# Design review: a minibinder against acetolactate synthase

The target was acetolactate synthase from Roseobacteraceae.

Target sequence, possibly a single domain: MSVAVIMPDAGGAFHQNASVQDVPSGQVIELFEVLIDQVGEEVWLRFRFLALGIGRDAFDLSFAQVESDFEHLCNTVALPYMRQYSLETDVISIAMLDRPLEFGASDSEATQYVEAFRVVDGACAWKDLW

Starting binder sequence: MSEIEKLLEEAIEELKEIVREHPDQDNMQVFSEGPDGFFEIIFRVIEITEDTIKVKALIMLYDKNKEYLASFKVEETVEKQ

Folding the sequences together gives this model.
Amino acid sequence: MSVAVIMPDAGGAFHQNASVQDVPSGQVIELFEVLIDQVGEEVWLRFRFLALGIGRDAFDLSFAQVESDFEHLCNTVALPYMRQYSLETDVISIAMLDRPLEFGASDSEATQYVEAFRVVDGACAWKDLW
Amino acid sequence: MSEIEKLLEEAIEELKEIVREHPDQDNMQVFSEGPDGFFEIIFRVIEITEDTIKVKALIMLYDKNKEYLASFKVEETVEKQ
């Protein structure tokens, strides 16, 4: 498995806007990691967000309560990131984690939600993973 | 039985266990390790009956060296405990 980490804040103008996102649910959410991952024949860009409120011992926000945030983050964070770094991908993955886990780490206490998108006509379109 | 078939069986059993442990979750992402490798499981609940929970899942399989092997889209029915 070849997973490349692309840090969202290596300095400069992009760094200044990466700390907190304004999302429809109103939850506090912050991008903390971007990965390029090869999944079979598909290139995935994985945008991983820290969303402390979805934790069972925090606010226990359900997937339904935060569901509208995924498309918002894809359009307002992922697409600008891809344009800035001239990235192209088959799949954009938006993940919410209640704690900063290393990618691929197993933690039975952690809460993680994910949705996937592809770019259609310059906008994120939901991709059925199933 | 091939390496991939063994891993898939392990991942499907893990999926069923997760669904039993989290009957209130209708969407989850889990990364887990089995005896023969690693797997990422993303599932959604599509139907709940009196006795069962039905899910769709994307399962991504990796070997012990974390090298990608295969992906499967599965549908599973899990008995409620």

All structures here were modelled, and all effects on binding were predicted from them rather than measured.

## The binder's sheet and adjoining loops

The first variant, S32T in binder strand 1, left predicted affinity about the same. Serine and threonine both only grazed target Ser106, and binder Lys73 lost its contact with target Trp130. The starting sequence remained the working design.

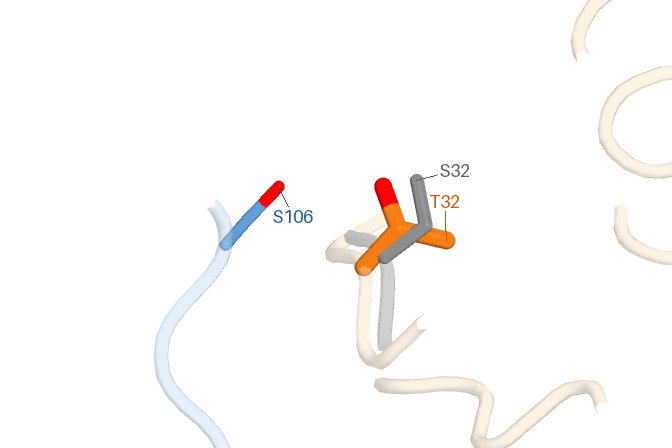
S32T beside target Ser106, with the old side chain in gray, the new one in orange and target residues in blue. These views use one predicted model apiece and draw its polar contacts as dashes; some don't hold up in repeat predictions, and the text doesn't count them.

With L58F in strand 3, the binder was predicted to bind about as well, and the change was not kept. Leucine lay against target Leu129, and the larger ring also reached target Trp44. Binder Lys73 gained target Leu129, but binder Met60 lost target Trp44, so the packing may simply have been redistributed.

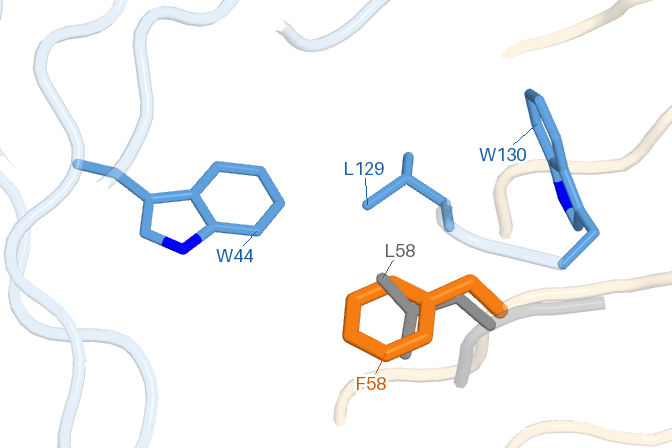
L58F with target Trp44, Leu129 and Trp130.

The loop change K66G made no appreciable difference to predicted affinity and was set aside. Binder Lys66 had formed a backbone hydrogen bond with target Met1, whereas glycine only brushed target Ser2. That bond apparently contributed little.

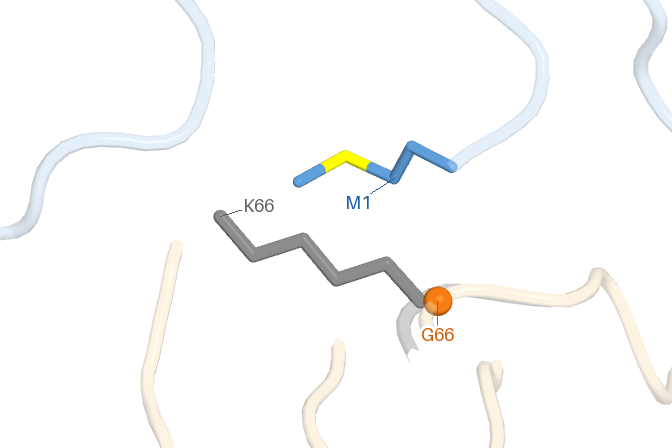
K66G near target Met1.

Predicted affinity fell when Q29S in strand 1 was combined with M60E in strand 3, and neither was kept. Binder Gln29 had paired with the backbone of target Gln112 and rested against that residue and Val114, while binder Met60 had covered target Val39 and Trp44. The variant could not be placed reliably. Shortening one side chain or putting a charge against a nonpolar patch could each have been responsible.

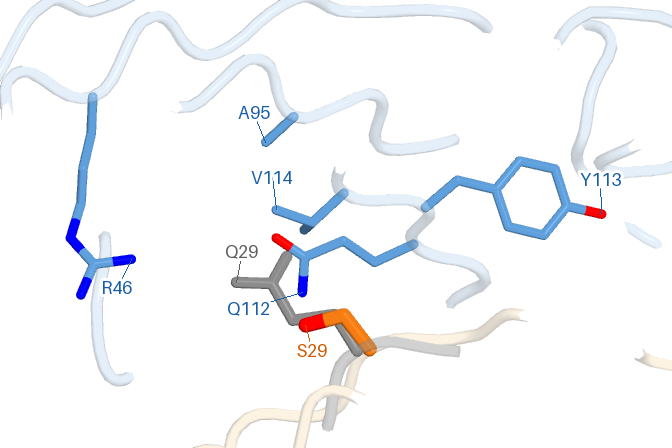
Q29S with target Arg46, Ala95, Gln112, Tyr113 and Val114.

E40W in strand 2, together with Y62F in strand 3, made the binder far less likely to bind, by the model, and both were discarded. Binder Glu40 had formed a salt bridge with target Arg46, while binder Tyr62 had only skimmed target Asp37 and Arg46. No dependable pose emerged. Replacing the charge partner with a bulky ring was a plausible cause, though it was not tested alone.

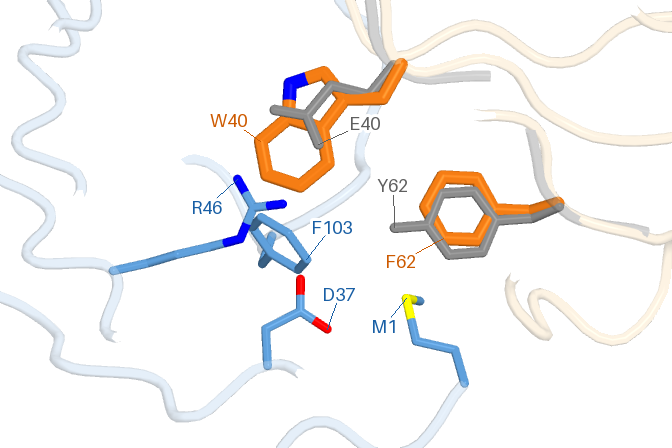
E40W and Y62F laid onto the earlier design's pose, with target Met1, Asp37, Arg46 and Phe103.

## The periphery and the supporting helix

Pairing the loop change D26N with I48E in strand 2 left predicted affinity level, so the working design stood. Binder Asp26 had made marginal contact with target Phe63, and asparagine made no consistent contact. Position 48 did not steadily engage the target with either side chain.

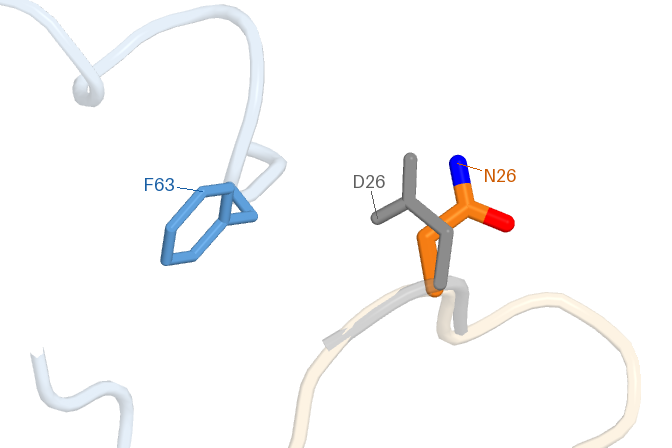
D26N near target Phe63.

I18V in helix 1 was predicted to bind no better or worse and was not retained. Neither side chain held a contact with the target. Elsewhere, binder Gln25 settled against target Tyr113 without evident benefit.

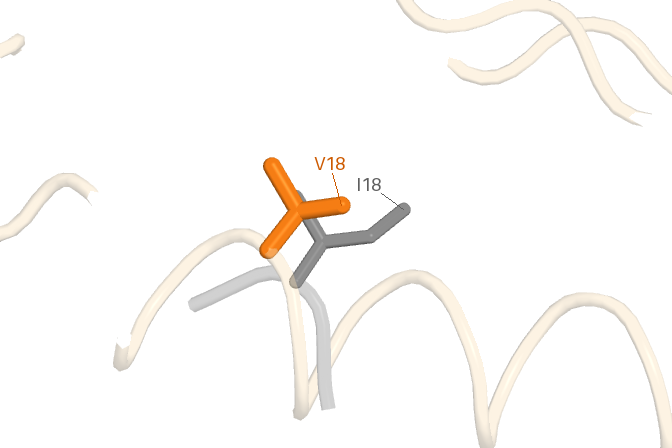
I18V, with no target residue close enough to be drawn.

## Across the face of the sheet

Predicted affinity held steady with F31V in strand 1 and Y68E in a loop, and neither was carried forward. Valine kept contact with target Gly104 but lost target Phe103 and a backbone hydrogen bond to target Ser106. Glutamate kept target Val39 but lost Gly40. Other contacts also went, including the backbone pairing with target Gln112. Possibly in compensation, binder Phe38 met target Phe103 and Gly104, and binder Asn27 hydrogen-bonded to target Glu115.

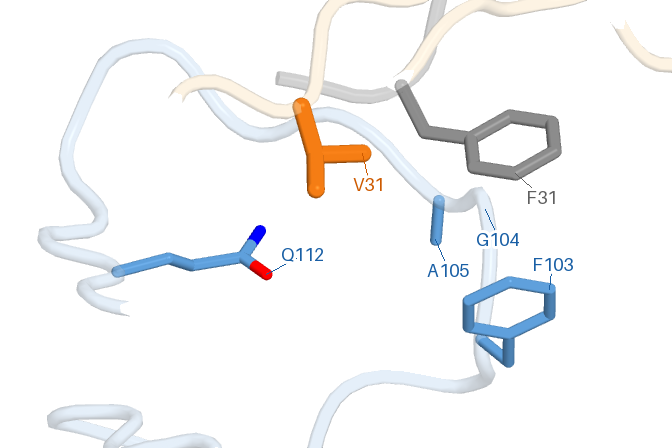
F31V with target Phe103, Gly104, Ala105 and Gln112.

By the model, Y62E in strand 3 left the binder about as likely to bind, so tyrosine stayed. Its faint contacts with target Asp37 and Arg46 gave way to no stable contact, suggesting there had been little to lose.

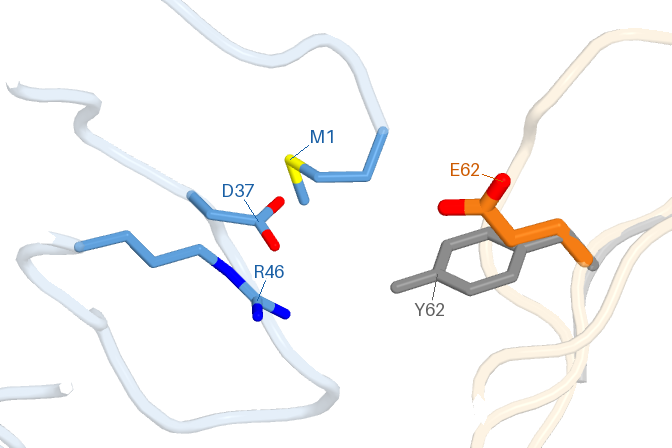
Y62E with target Met1, Asp37 and Arg46.

Combining I42Q in strand 2 with the loop change K66L decreased predicted affinity sharply, and the pair was dropped. Binder Ile42 had nestled among target Val114, Leu129 and Trp130, with a backbone hydrogen bond to the last, and binder Lys66 had bonded to target Met1. The variant had no convincing pose. Since position 66 had tolerated glycine, a polar amide in the hydrophobic cluster seemed the likelier cause, although the leucine could not be excluded.

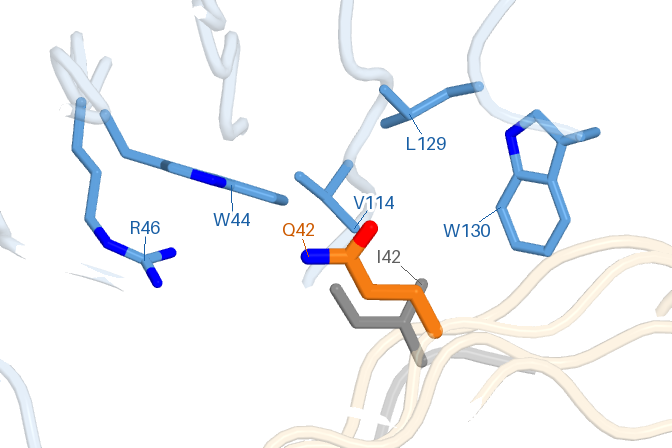
I42Q with target Trp44, Arg46, Val114, Leu129 and Trp130.

With Q29L in strand 1, predicted affinity rose, and the variant became the working design. Leucine preserved the backbone pairing with target Gln112 and the packing against target Gln112 and Val114, where a nonpolar side chain probably fitted better than an amide. Shifts elsewhere may also have mattered: binder Phe38 met target Gly104, and binder Tyr62 engaged target Arg46 and Phe103, while binder Phe31 lost its bond to target Ser106.

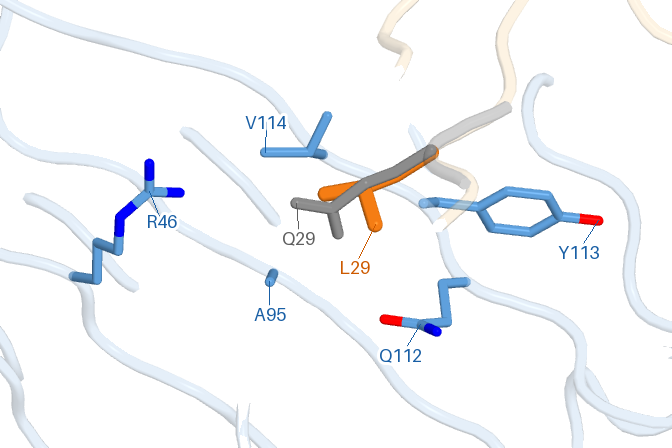
Q29L with target Arg46, Ala95, Gln112, Tyr113 and Val114.

## Strands 1 and 3 and the neighbouring loop

The loop change N65Y had little effect on predicted affinity and was left out. Asparagine had just reached target Met1, and tyrosine found no lasting partner. Binder Phe31 regained its bond to target Ser106, while binder Phe38 lost target Gly104 and binder Tyr62 lost hydrogen bonds to target Asp37 and Arg46.

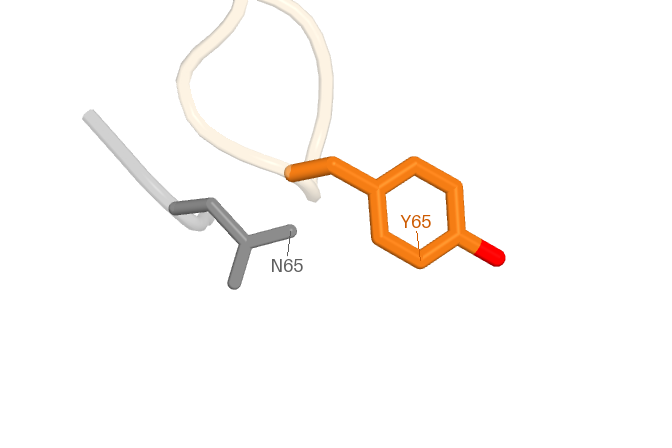
N65Y, with no target residue near enough to be shown.

L58F in strand 3, now on the Q29L background, was predicted to bind worse and was not adopted. Here leucine already touched both target Trp44 and Leu129, so the ring added no new partner. Binder Lys66 lost a salt bridge to target Glu102, but the local contacts did not explain the decrease.

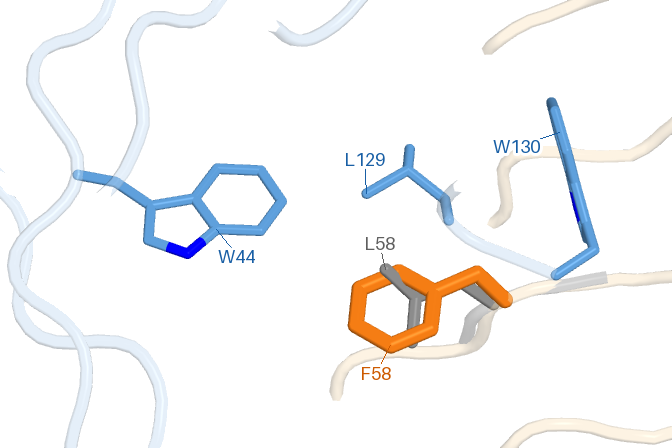
L58F beside target Trp44, Leu129 and Trp130.

M28Y in strand 1 left predicted affinity essentially unchanged, and methionine was retained. A glancing contact with target Gln112 was replaced by packing against target Val114. Binder Leu29 already covered that valine, which may have limited the benefit.

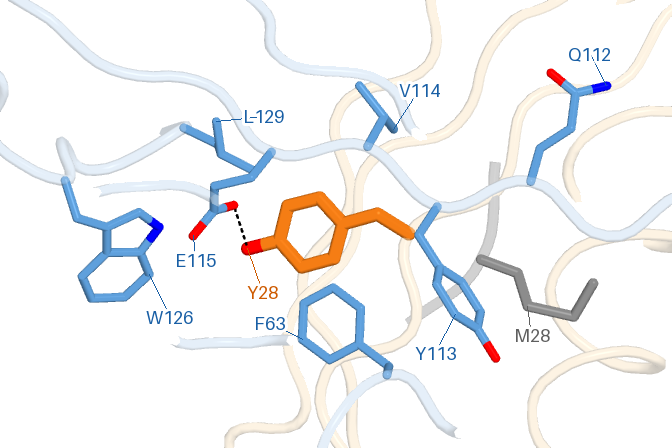
M28Y with surrounding target residues, including Phe63, Gln112, Tyr113 and Val114.

Y62K in strand 3 made the binder more likely to bind, by the model, and joined the working design. Tyrosine had hydrogen-bonded to target Asp37 and Arg46 and leaned on target Asp37 and Phe103, whereas lysine formed a salt bridge with that aspartate. Charge pairing would fit the earlier lack of gain from glutamate, though that was on another background. Meanwhile, binder Phe31 recovered its bond to target Ser106, binder Phe38 lost target Gly104, and binder Lys66 lost target Glu102 and Phe103.

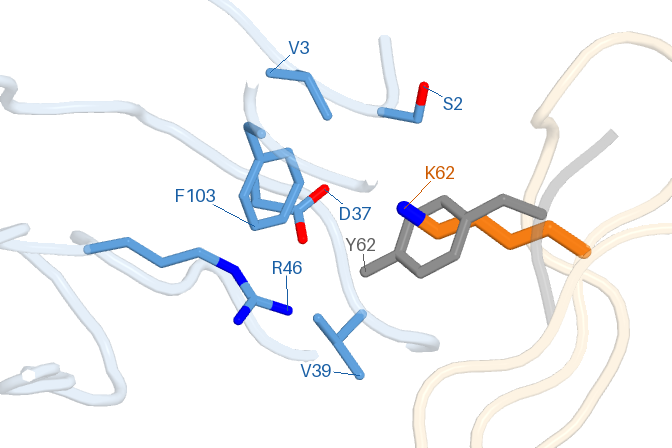
Y62K with nearby target residues, including Asp37, Val39, Arg46 and Phe103.

## The loop before strand 1, and the sheet beside it

Predicted affinity increased when the loop change H22R accompanied L58F in strand 3, and both were carried forward. Like histidine, arginine lay against target Arg56, and despite the like charges it added hydrogen bonds to target Thr111 and the backbone of target Ala110. Binder Phe58 reached target Trp44 and Leu129, where leucine in this design had touched only the latter. The earlier L58F results pointed toward the arginine, but H22R was never tried alone.

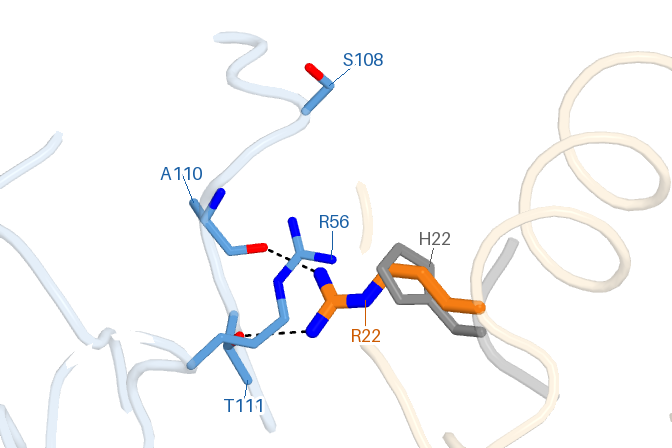
H22R with target Arg56, Ser108, Ala110 and Thr111.

The variant with D24N in the loop and N27S in strand 1 was predicted to bind better and became the working design. Binder Asp24 had sat close to target Asp60, and the neutral asparagine, which made no regular contact, may have relieved that repulsion. Serine kept the packing against target Phe63. Binder Gln25 also gained contact with target Ser62 and hydrogen bonds to target Tyr113 and the backbone of target Phe63. The contributions of the two changes could not be separated.

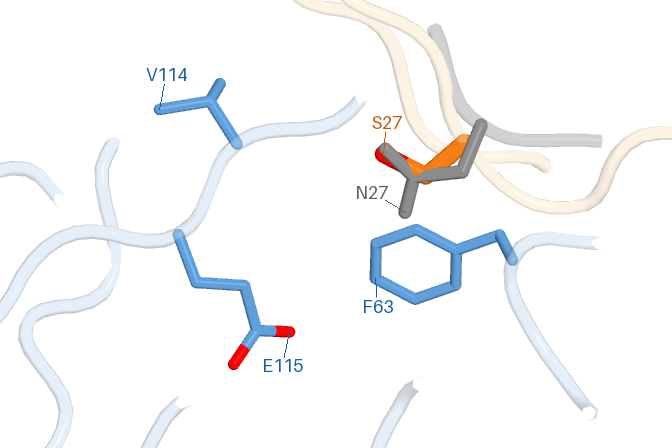
N27S with target Phe63, Val114 and Glu115.

With the loop changes Q25F and Y68N, predicted affinity fell steeply, and neither was kept. The phenylalanine ring could not reproduce the hydrogen bonds of binder Gln25 to target Phe63 and Tyr113, and it found no steady contact. Position 68 traded packing against target Gly40 for a hydrogen bond to the backbone of target Gln38. Like charges also drew together, binder Glu40 near target Asp37 and binder Lys62 near target Arg46. Losing the glutamine was a plausible cause, but it was not isolated.

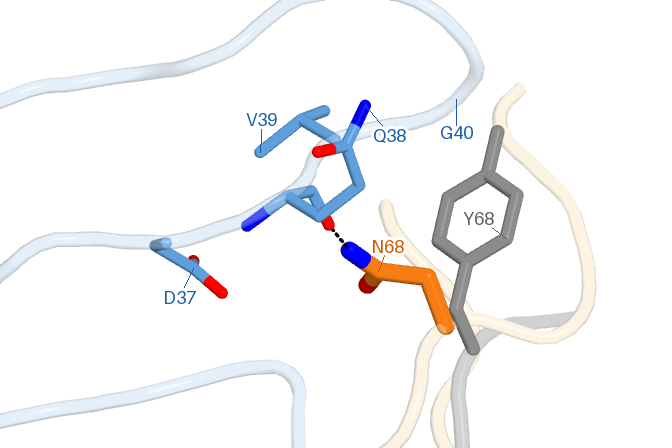
Y68N with target Asp37, Gln38, Val39 and Gly40.

F43Y in strand 2 was predicted to bind much as before and was not taken up. Either ring only grazed target Trp130, so the hydroxyl apparently offered little. Binder Arg44 gained contact with target Phe63, while binder Gln25 lost target Ser62.

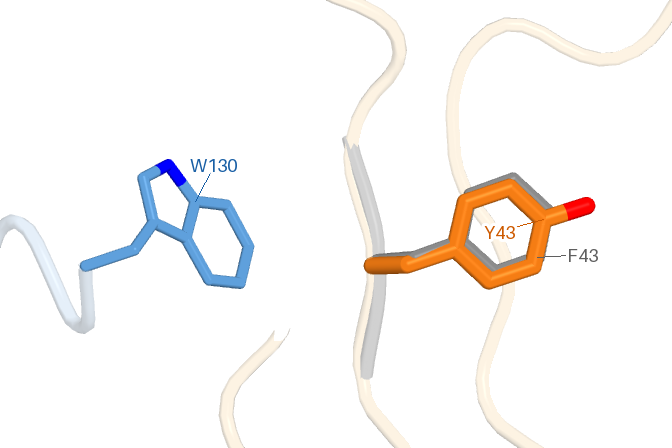
F43Y near target Trp130.

## The interface as a whole

The best design carried H22R, D24N, N27S, Q29L, L58F and Y62K. It was predicted to bind far better than the starting binder, and its interface was modelled with confidence.

Final binder sequence: MSEIEKLLEEAIEELKEIVRERPNQDSMLVFSEGPDGFFEIIFRVIEITEDTIKVKAFIMLKDKNKEYLASFKVEETVEKQ

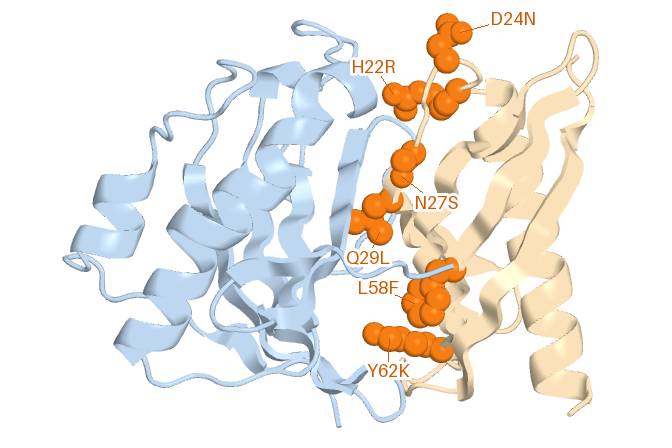
The final complex, with the target in pale blue, the binder in pale orange and side chains that differ from the start as orange spheres.

The predictions favored a hydrophobic sheet face. Binder Leu29 paired with the backbone of target Gln112 and lay against target Tyr113 and Val114, while binder Ile42 sat among target Val114, Leu129 and Trp130. Binder Phe58 and Met60 between them covered target Val39, Trp44 and Leu129, although phenylalanine at 58 never helped alone. Binder Phe31 rested on target Phe103 and Gly104, but valine was tolerated there in a paired variant.

Around that face, the predictions favored complementary charges and hydrogen-bonding side chains. Binder Glu40 paired with target Arg46, and binder Arg44 with target Glu115. Lysine was preferred at binder position 62, although its bridge to target Asp37 was not among the final contacts. The best loop had arginine at 22 reaching target Thr111, a neutral residue at 24, and glutamine at 25 bonding to target Phe63 and Tyr113, followed by serine at 27.

The predictions argued against small polar or charged replacements at binder positions 29 and 60, a polar amide at 42, and aromatic rings in place of Glu40 or Gln25. Each of these cautions came from a paired change, so none was established for a single position.